# Mutational analysis of a helical minibinder against a LytTR family transcriptional regulator

## The target surface and the parent binder

The binder covers a mostly greasy patch on a LytTR family transcriptional regulator from Eisenbergiella. The patch is formed by a helix near the end of the target chain and by neighboring strands, and charged side chains lie around its edges. Proteins of this family typically use the LytTR domain to bind DNA. All structures and outcomes below were computed, not measured, so the binding effects described are model predictions and experiments might show something different.

Target sequence: MKVRIERIGAGQKEEALLRLAKEDGSTEKLRTYIETDSWKKVSILCKKEEKLHRIDSDTVFYVESVREIQSIHTADEVYETRERLYVLEKLLPASFIRISRSVILNLDKVRLYRPILNGLMEAGLENGESVYISRKYLKEVRDRILEEAK

Starting binder sequence: MSAAERFRRLKPREQNMVVLRLVRELRERKQAGREGRRSRRIRAEVAAFLRINGWTDRQVEQFLDFFL

Backbone model:
């Protein structure tokens, strides 16, 4: 199936048109997936205190890898996952971006950006935590931050 | 109410968004080769908003250098 994406102006309603030769259970699932904006959210299976949790990506502030342990940080809880950062980058929604070798940040949780010493950029999060954007990741991160400002 | 007063009353996230939208316009103009009087006005406006929150000229310059 070919897909066409068109950018629309501010204030216009987003819509989807499916041109299908047949309608069946599979196309109904696709319609529902689009209507509920399910493509914008992901659930992650994580562990905390030896118990499994399924958490929604829209509650995640950032993911950090330290000594091969991936920690998923929400507003006030920390969970663990065995998924490597490069896998998580592909699975997580577009608001998530790699900002350093060890951190994936959810741009939707940032309340401010502030320069600090040595040319680093601090991303201050809505829960009061901070993460730091390395210059090595500058180009992609900069472009993504400005695109999200629309 | 002045633009500065309106900016001060915004929550930090809202202030961030106002600033980033202006920076986005600056970057688009730079990429189009349009760095004249309007770009200088927008740059001055960004600097003025950041200074409301106590940023030094050096911090403003570092911020713009990061994004532009």

The binder is a 68-residue minibinder that meets the target mainly through its helices 2 and 4. In the starting model, Phe63, Phe66 and Phe67 of helix 4 lay against target residues that included Tyr113, Pro115, Met121, Leu138, Ile145 and Leu146. On helix 2, Arg13 sat near target Asp108 and Glu126, Asn16 and Leu20 met the strand around target Tyr113, and Arg21, Arg24 and Arg27 followed the target's last helix. Each mutant below is compared with the parent, meaning the best design up to that point.

## Asn16→Arg, Leu20→Lys, Arg21→Ile and Phe67→Ile

The computed effect of these four mutations on target engagement was a large reduction relative to the parent. In the parent, Asn16 packed on target Arg111, Leu112 and Tyr113, Leu20 on Tyr113 and Ile145, and Phe67 on Tyr113, Arg142, Ile145 and Leu146, while Arg21 hydrogen-bonded to the backbone of Ala149. The model found no reliable placement for the mutant. Two new positive charges, one of them replacing a greasy leucine, may have suited this surface poorly, but the four effects cannot be separated. The parent was kept.

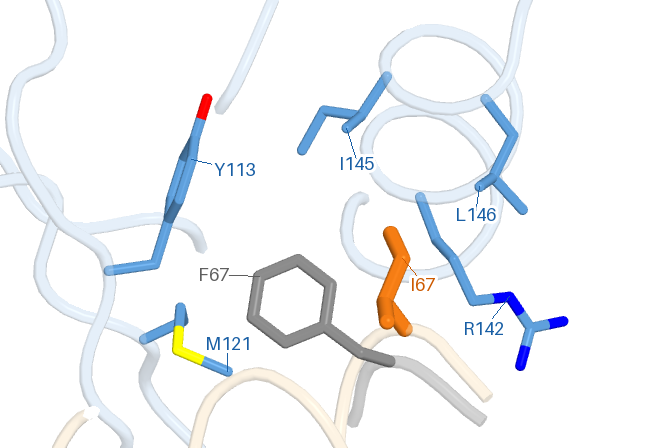
Close-up of Phe67→Ile, with the old side chain in gray, the new one in orange and target residues Tyr113, Met121, Arg142, Ile145 and Leu146 in blue. Only one of the repeated predictions is pictured each time, with dashes for its possible hydrogen bonds; only those that persist from model to model count as bonds in the text.

## Pro12→Lys, Arg21→Ala, Arg24→Lys and Phe63→Met

The binder bearing these mutations was predicted to engage the target less tightly than the parent did. Lys12 gained packing on target Arg111, and Lys24 hydrogen-bonded to the backbone of Leu146 and Ala149. Against that, Ala21 lost the hydrogen bond that Arg21 had made to the Ala149 backbone, Met63 kept Pro115 but lost Tyr113, and the unchanged Met17 no longer packed on Ala149. The shorter side chain at position 21 and the missing aromatic ring at 63 probably cost more than the lysines returned. The parent stayed in place.

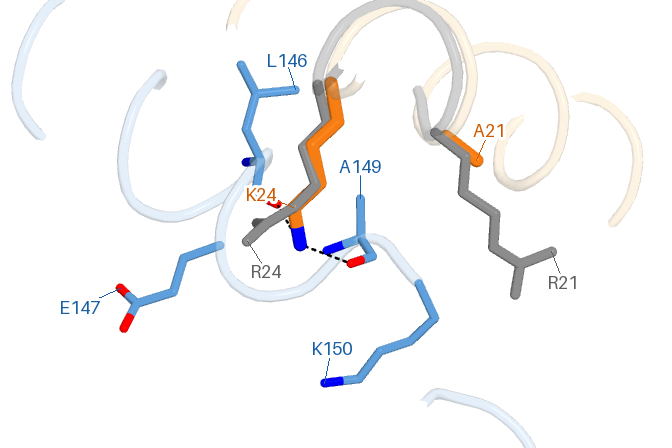
Close-up of Arg24→Lys and Arg21→Ala, with target residues Leu146, Glu147, Ala149 and Lys150.

## Arg13→Phe and Phe67→Leu

Next to the parent, the Arg13→Phe, Phe67→Leu mutant was predicted to bind the target far worse. Arg13 had formed a salt bridge with target Glu126 and a hydrogen bond to the backbone of Asp108. Phe67 had filled a greasy site between target Tyr113 and Leu146. No dependable pose emerged for the mutant. Phenylalanine carries no charge to pair with the acidic residues near position 13, which is a likely part of the loss, although the change at 67 may have contributed. Neither mutation was carried forward.

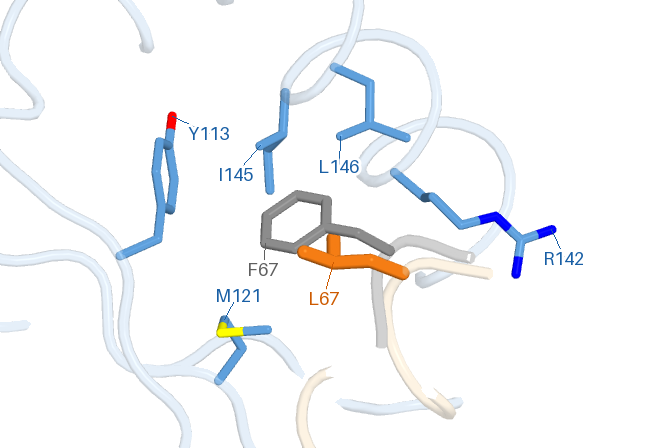
Close-up of Phe67→Leu, with target residues Tyr113, Met121, Arg142, Ile145 and Leu146.

## Met17→Glu and Phe63→Ala

Together, Met17→Glu and Phe63→Ala probably impaired binding, and the modelled loss was large. Met17 had packed on target Ala149, and Phe63 on Tyr113 and Pro115. The model could not place the mutant with confidence. Alanine is too small to replace the contacts of a phenylalanine ring, and glutamate brings a charge to a greasy contact, so either mutation could have done harm. The parent was unchanged.

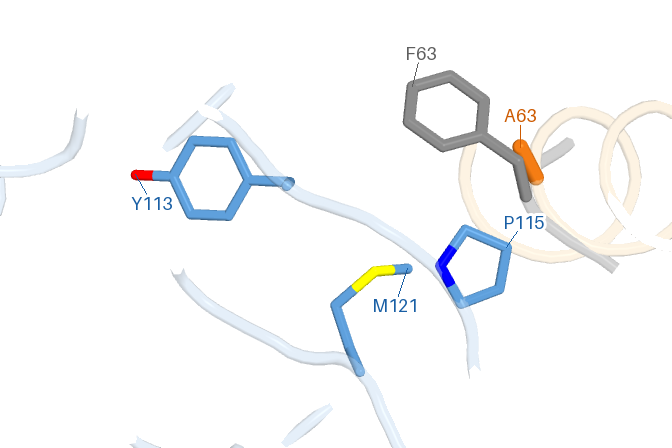
Close-up of Phe63→Ala, with target residues Tyr113, Pro115 and Met121.

## Arg27→Lys and Phe66→Glu

Relative to the parent, Arg27→Lys with Phe66→Glu made the predicted interaction with the target much weaker. Arg27 had formed a salt bridge with target Asp143 while lying close to the like-charged Arg142. Phe66 had packed on Met121 and Leu138. The mutant gave no trustworthy pose. Since lysine keeps the positive charge at 27, the more likely culprit was the negative charge placed against the greasy Met121 and Leu138, though the pair was not separated. Both mutations were dropped.

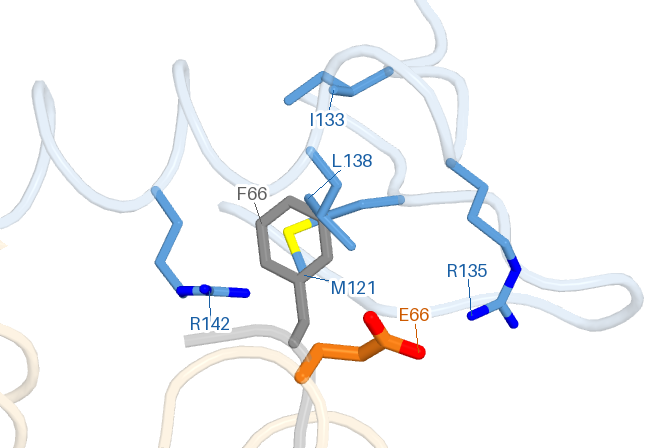
Close-up of Phe66→Glu, with target residues Met121, Ile133, Arg135, Leu138 and Arg142.

## Trp55→Met and Gln62→Met

This double mutant was flagged as probably tighter than the parent. Trp55, in a loop, had packed on target Tyr113, Arg114 and Pro115, and Met55 kept only the last two. Position 62, on helix 4, packed on Pro115 both before and after. The unchanged Arg21 gained a hydrogen bond to the backbone of target Lys150. A greasy methionine may suit Pro115 better than a polar glutamine, but the contacts do not fully explain the gain. Both mutations were carried forward into a new parent.

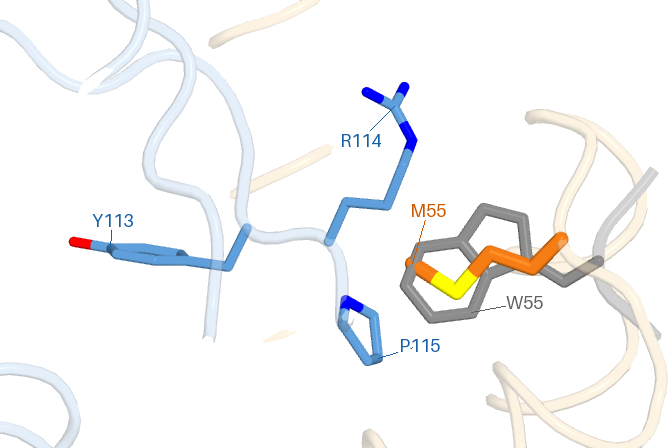
Close-up of Trp55→Met, with target residues Tyr113, Arg114 and Pro115.

## Arg13→Met, Asn16→Tyr, Arg21→Met and Val23→Pro

The computed effect of this quadruple mutant on target engagement was a large reduction relative to the parent. Arg13 had been hydrogen-bonded to the backbone of target Asp108 and Val110 and salt-bridged to Glu126. Asn16 had packed on Arg111, Leu112 and Tyr113, Arg21 had met Ala149 and Lys150, and Val23 had touched Leu146. The mutant had no confident placement. Proline disrupts helices, so putting one within helix 2 probably harmed the binder itself, and the other three changes cannot be judged alone. The parent remained.

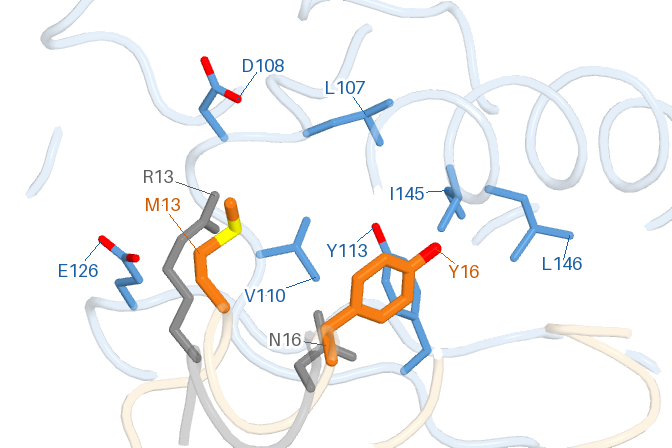
Close-up of Asn16→Tyr and Arg13→Met, with the mutant laid onto the parent's pose and target residues Leu107, Asp108, Val110, Tyr113, Glu126, Ile145 and Leu146.

## Asn16→Leu and Phe63→Trp

The binder bearing Asn16→Leu and Phe63→Trp was predicted to engage the target more tightly than the parent did. Leu16 packed on target Val110, Arg111 and Tyr113, where Asn16 had met Arg111, Leu112 and Tyr113. Trp63 still packed on Pro115 and added a hydrogen bond to the backbone of Tyr113, which phenylalanine's side chain could not make. Nearby, Arg13 exchanged its salt bridge with Glu126 for one with Asp108. More greasy surface at 16 and the new hydrogen bond at 63 probably both helped, but their shares are unknown. The pair joined the parent.

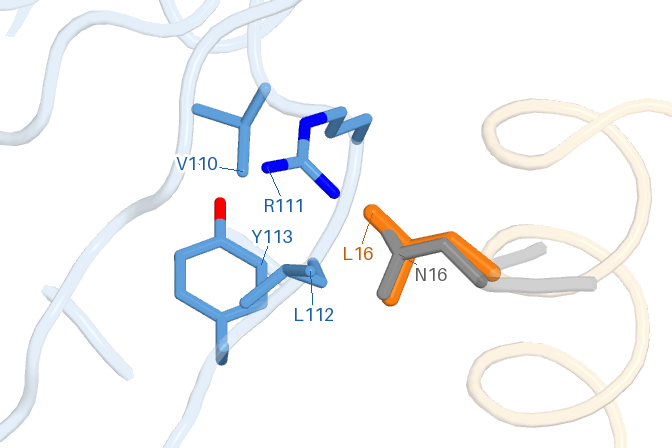
Close-up of Asn16→Leu, with target residues Val110, Arg111, Leu112 and Tyr113.

## Arg24→Tyr, Arg38→Glu, Arg40→Glu and Phe66→Trp

Next to the parent, this mutant was predicted to bind the target better. Trp66 kept the packing on target Met121, Leu138 and Arg142 and extended it to Tyr113, Ile133 and Ile145. Its side chain also hydrogen-bonded to the Leu138 backbone. Arg24 had sat near the like-charged target Arg7, whereas Tyr24 packed on Lys150. Positions 38 and 40, on helix 3, had no steady target contact in either form, so the contacts say nothing about their contribution. The larger aromatic surface at 66 is the most visible likely source of the gain. All four mutations were carried forward.

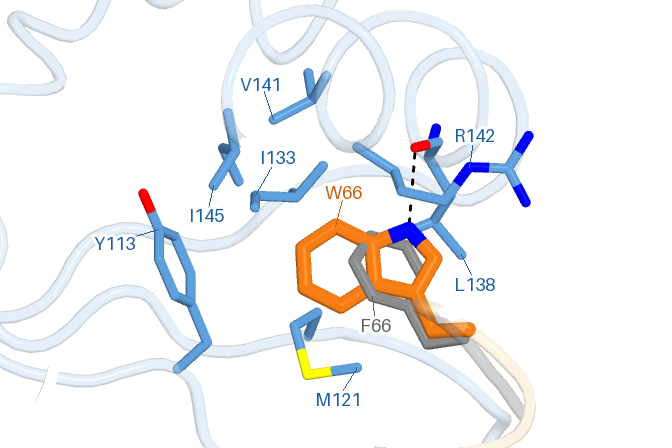
Close-up of Phe66→Trp, with target residues Tyr113, Met121, Ile133, Leu138, Val141, Arg142 and Ile145.

## Arg13→Gly and Gln59→Phe

Arg13→Gly with Gln59→Phe probably impaired binding, with a large predicted loss. Arg13 had held target Asp108 through a salt bridge and the backbone of Leu107 and Val110 through hydrogen bonds, and Gly13 kept almost none of this. Phe59 packed on Pro115 and Leu117 but gave up glutamine's hydrogen bond to the Pro115 backbone. The binder also shifted on the target, and Trp66 lost its hydrogen bond to Leu138. Removing the charged side chain at 13 probably mattered, but the part played by Phe59 is unresolved. The parent was retained.

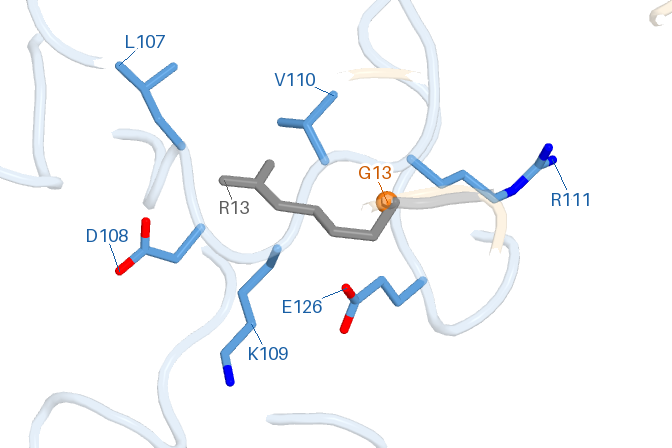
Close-up of Arg13→Gly, with target residues Leu107, Asp108, Lys109, Val110, Arg111 and Glu126.

## Arg21→Ile and Met62→Ile

Relative to the parent, Arg21→Ile with Met62→Ile made the predicted interaction much weaker. Arg21 by now made only slight contact with target Ala149, and Met62 packed on Pro115. In the mutant the binder adopted a different pose, in which Ile21 lay on Arg142 and Ile62 on Leu117. Both new side chains are greasy, so polarity alone does not account for the loss at 62, and the contacts do not show which mutation moved the binder. The parent was not replaced.

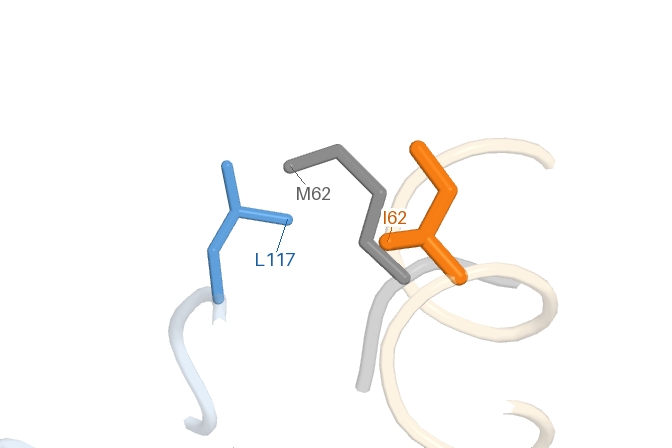
Close-up of Met62→Ile, with the old binder laid onto the new pose and target residue Leu117.

## Leu16→Arg and Phe67→Leu

This mutant was flagged as probably much looser than the parent. Leu16 had packed on target Val110, Arg111, Leu112 and Tyr113. Arg16 kept only Tyr113 and gained a hydrogen bond to the Val110 backbone, while Arg13 lost its hydrogen bonds to Leu107 and Val110. Leu67 still met Ile145 and Leu146 but no longer Arg142. Placing a positive charge near target Arg111 in exchange for greasy packing was probably unfavorable, with the smaller side chain at 67 a possible second cause. The mutations were discarded.

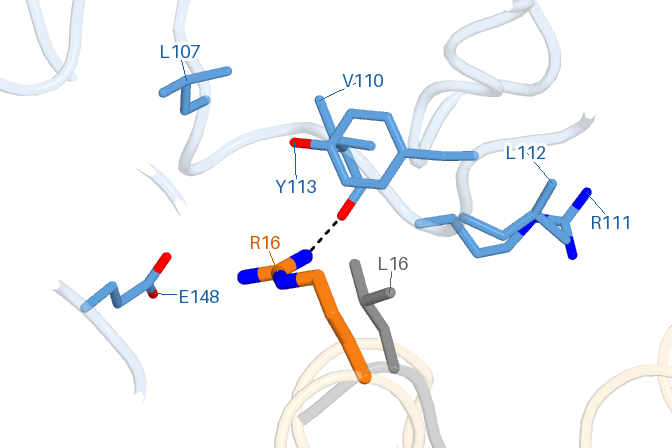
Close-up of Leu16→Arg, with target residues Leu107, Val110, Arg111, Leu112, Tyr113 and Glu148.

## Arg27→Lys and Phe67→Tyr

The computed effect of Arg27→Lys and Phe67→Tyr on target engagement was a large reduction relative to the parent. Arg27 had packed on target Leu146 while lying near Arg142, and Phe67 had packed on Arg142, Ile145 and Leu146. The model offered no firm pose for the mutant. Tyrosine keeps the ring but adds a polar hydroxyl, which may not fit beside Ile145 and Leu146. Lysine at 27 may also have played a part. The parent carried on unchanged.

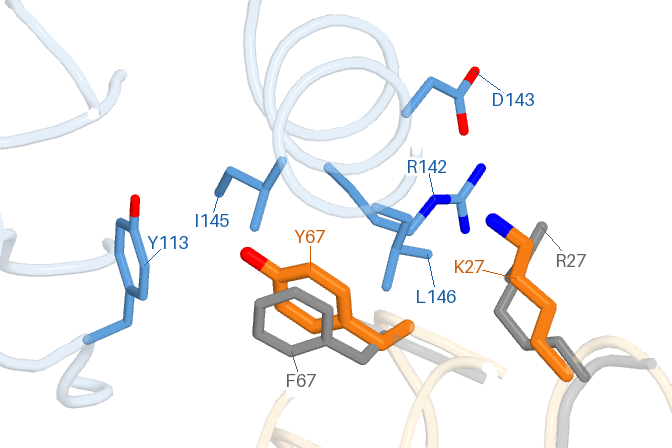
Close-up of Phe67→Tyr and Arg27→Lys, with the mutant laid onto the parent's pose and target residues Tyr113, Arg142, Asp143, Ile145 and Leu146.

## Pro12→Arg and Trp66→Phe

The binder bearing Pro12→Arg and Trp66→Phe was predicted to engage the target less tightly than the parent did. Phe66 kept target Met121, Leu138 and Arg142 but lost Tyr113, Ile133, Ile145 and the hydrogen bond to the Leu138 backbone. Arg12 still packed on Arg111, now with like charges close by at Arg111 and Arg114. Some contacts were gained by Arg21, Val23 and Phe67. The smaller ring at 66 and the crowded positive charge at 12 are both plausible causes. Neither mutation was kept.

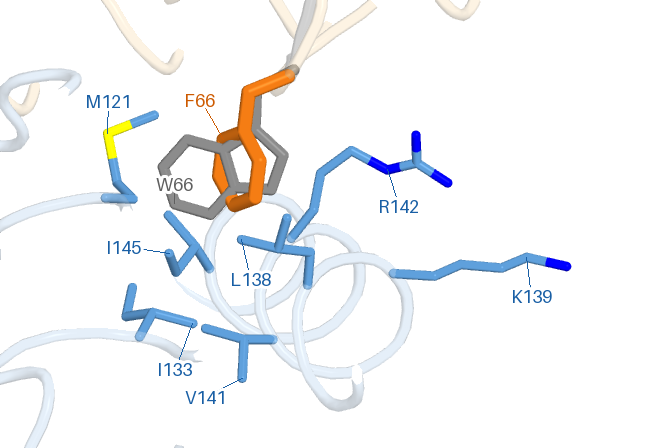
Close-up of Trp66→Phe, with target residues Met121, Ile133, Leu138, Lys139, Val141, Arg142 and Ile145.

## Arg21→Leu, Gln59→Val, Trp63→Phe and Trp66→Glu

Next to the parent, this quadruple mutant was predicted to bind the target far worse. It removed the hydrogen bonds that Gln59 and Trp63 had made to the backbone of target Pro115 and Tyr113, along with the broad packing of Trp66. Arg21 had been only lightly engaged. No credible pose was found. A negative charge at 66, in a site lined by Met121, Ile133 and Leu138, was probably a major problem, though four simultaneous changes prevent a firm assignment. The parent stood.

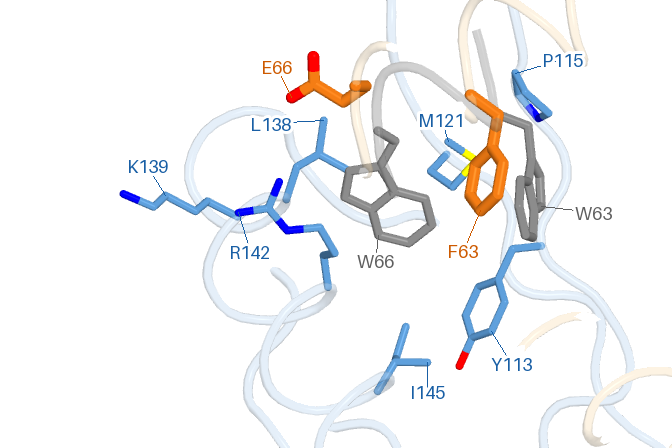
Close-up of Trp66→Glu and Trp63→Phe, with the mutant laid onto the parent's pose and target residues Tyr113, Pro115, Met121, Leu138, Lys139, Arg142 and Ile145.

## Met62→Arg and Trp63→Phe

Met62→Arg with Trp63→Phe probably impaired binding, again by a large predicted margin. Met62 had packed on target Pro115. Trp63 had packed on Tyr113 and Pro115 and hydrogen-bonded to the Tyr113 backbone. The mutant could not be placed reliably. Phenylalanine cannot supply that side-chain hydrogen bond, and arginine puts a charge where a greasy side chain had met proline, so both mutations may have contributed. They were set aside.

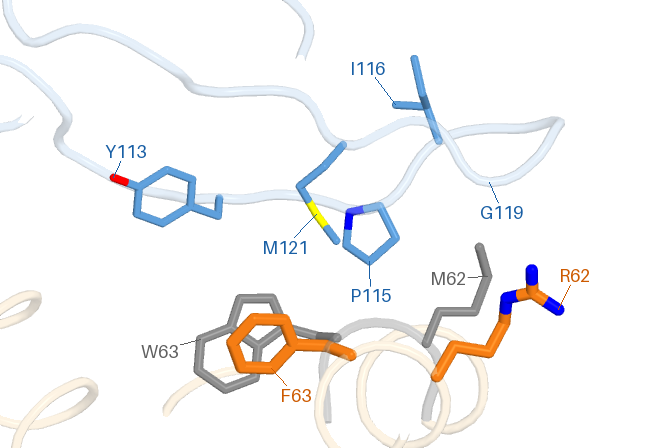
Close-up of Trp63→Phe and Met62→Arg, with the mutant laid onto the parent's pose and target residues Tyr113, Pro115, Ile116, Gly119 and Met121.

## Arg13→Glu, Leu16→Glu, Leu20→Arg and Val23→Thr

Relative to the parent, these four mutations made the predicted interaction with the target much weaker. Arg13 had paired with target Asp108, Leu16 had packed along Val110 to Tyr113, and Leu20 had packed on Ile145 and Ala149. Val23 had made only marginal contact with Leu146. The mutant yielded no settled pose. Glu13 would face Asp108 with a like charge, and charges replaced leucine at 16 and 20, so several faults probably acted together. The parent was left as it was.

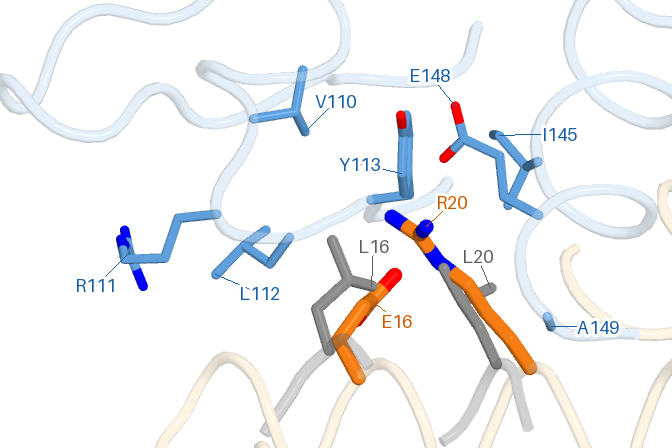
Close-up of Leu20→Arg and Leu16→Glu, with target residues Val110, Arg111, Leu112, Tyr113, Ile145, Glu148 and Ala149.

## The best design

The last parent was the best design overall, and it was predicted to bind far better than the starting binder. It carried Asn16→Leu, Arg24→Tyr, Arg38→Glu, Arg40→Glu, Trp55→Met, Gln62→Met, Phe63→Trp and Phe66→Trp.

Final binder sequence: MSAAERFRRLKPREQLMVVLRLVYELRERKQAGREGRESERIRAEVAAFLRINGMTDRQVEMWLDWFL

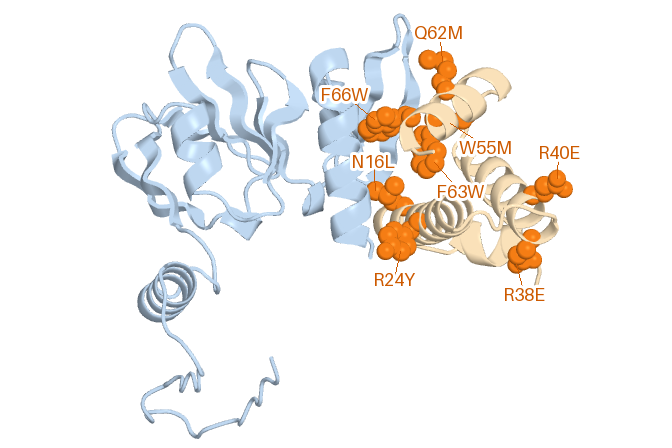
The whole final complex, with the target in pale blue, the binder in pale orange and the side chains that differ from the start shown as orange spheres.

## What this target wants from a binder

The predictions favor a binder whose helix 4 presents large aromatic side chains to the target's greasy patch. Position 66 gives the clearest case: tryptophan appeared in a better design, a return to phenylalanine in a worse one, and glutamate in much worse ones both times. At 63, tryptophan is favored for its packing on target Pro115 and its hydrogen bond to the Tyr113 backbone, while methionine, alanine and a return to phenylalanine all came with losses. Phenylalanine is best kept at 67, since isoleucine, leucine and tyrosine each accompanied large losses. Methionine is the favored choice at 62, and glutamine at 59 is worth keeping for its hydrogen bond to the Pro115 backbone.

On helix 2, the predictions favor arginine at 13, beside target Asp108. Phenylalanine, methionine, glycine and glutamate there all coincided with large losses. Position 16 favors leucine over the original asparagine, and arginine, glutamate and tyrosine fared badly. Leucine at 20 should stay greasy, and proline at 12 is safer than lysine or arginine near target Arg111. Tyrosine at 24 came with a gain, and arginine at 27 is best left alone.

What to avoid, then, is charge set against the greasy patch, extra positive charge near target Arg111, and proline within helix 2. These lessons keep some doubt, because mutations were always tested in combination and no position was isolated. The benefit of the changes at 38, 40 and 55 is especially uncertain, since the contacts do not account for it.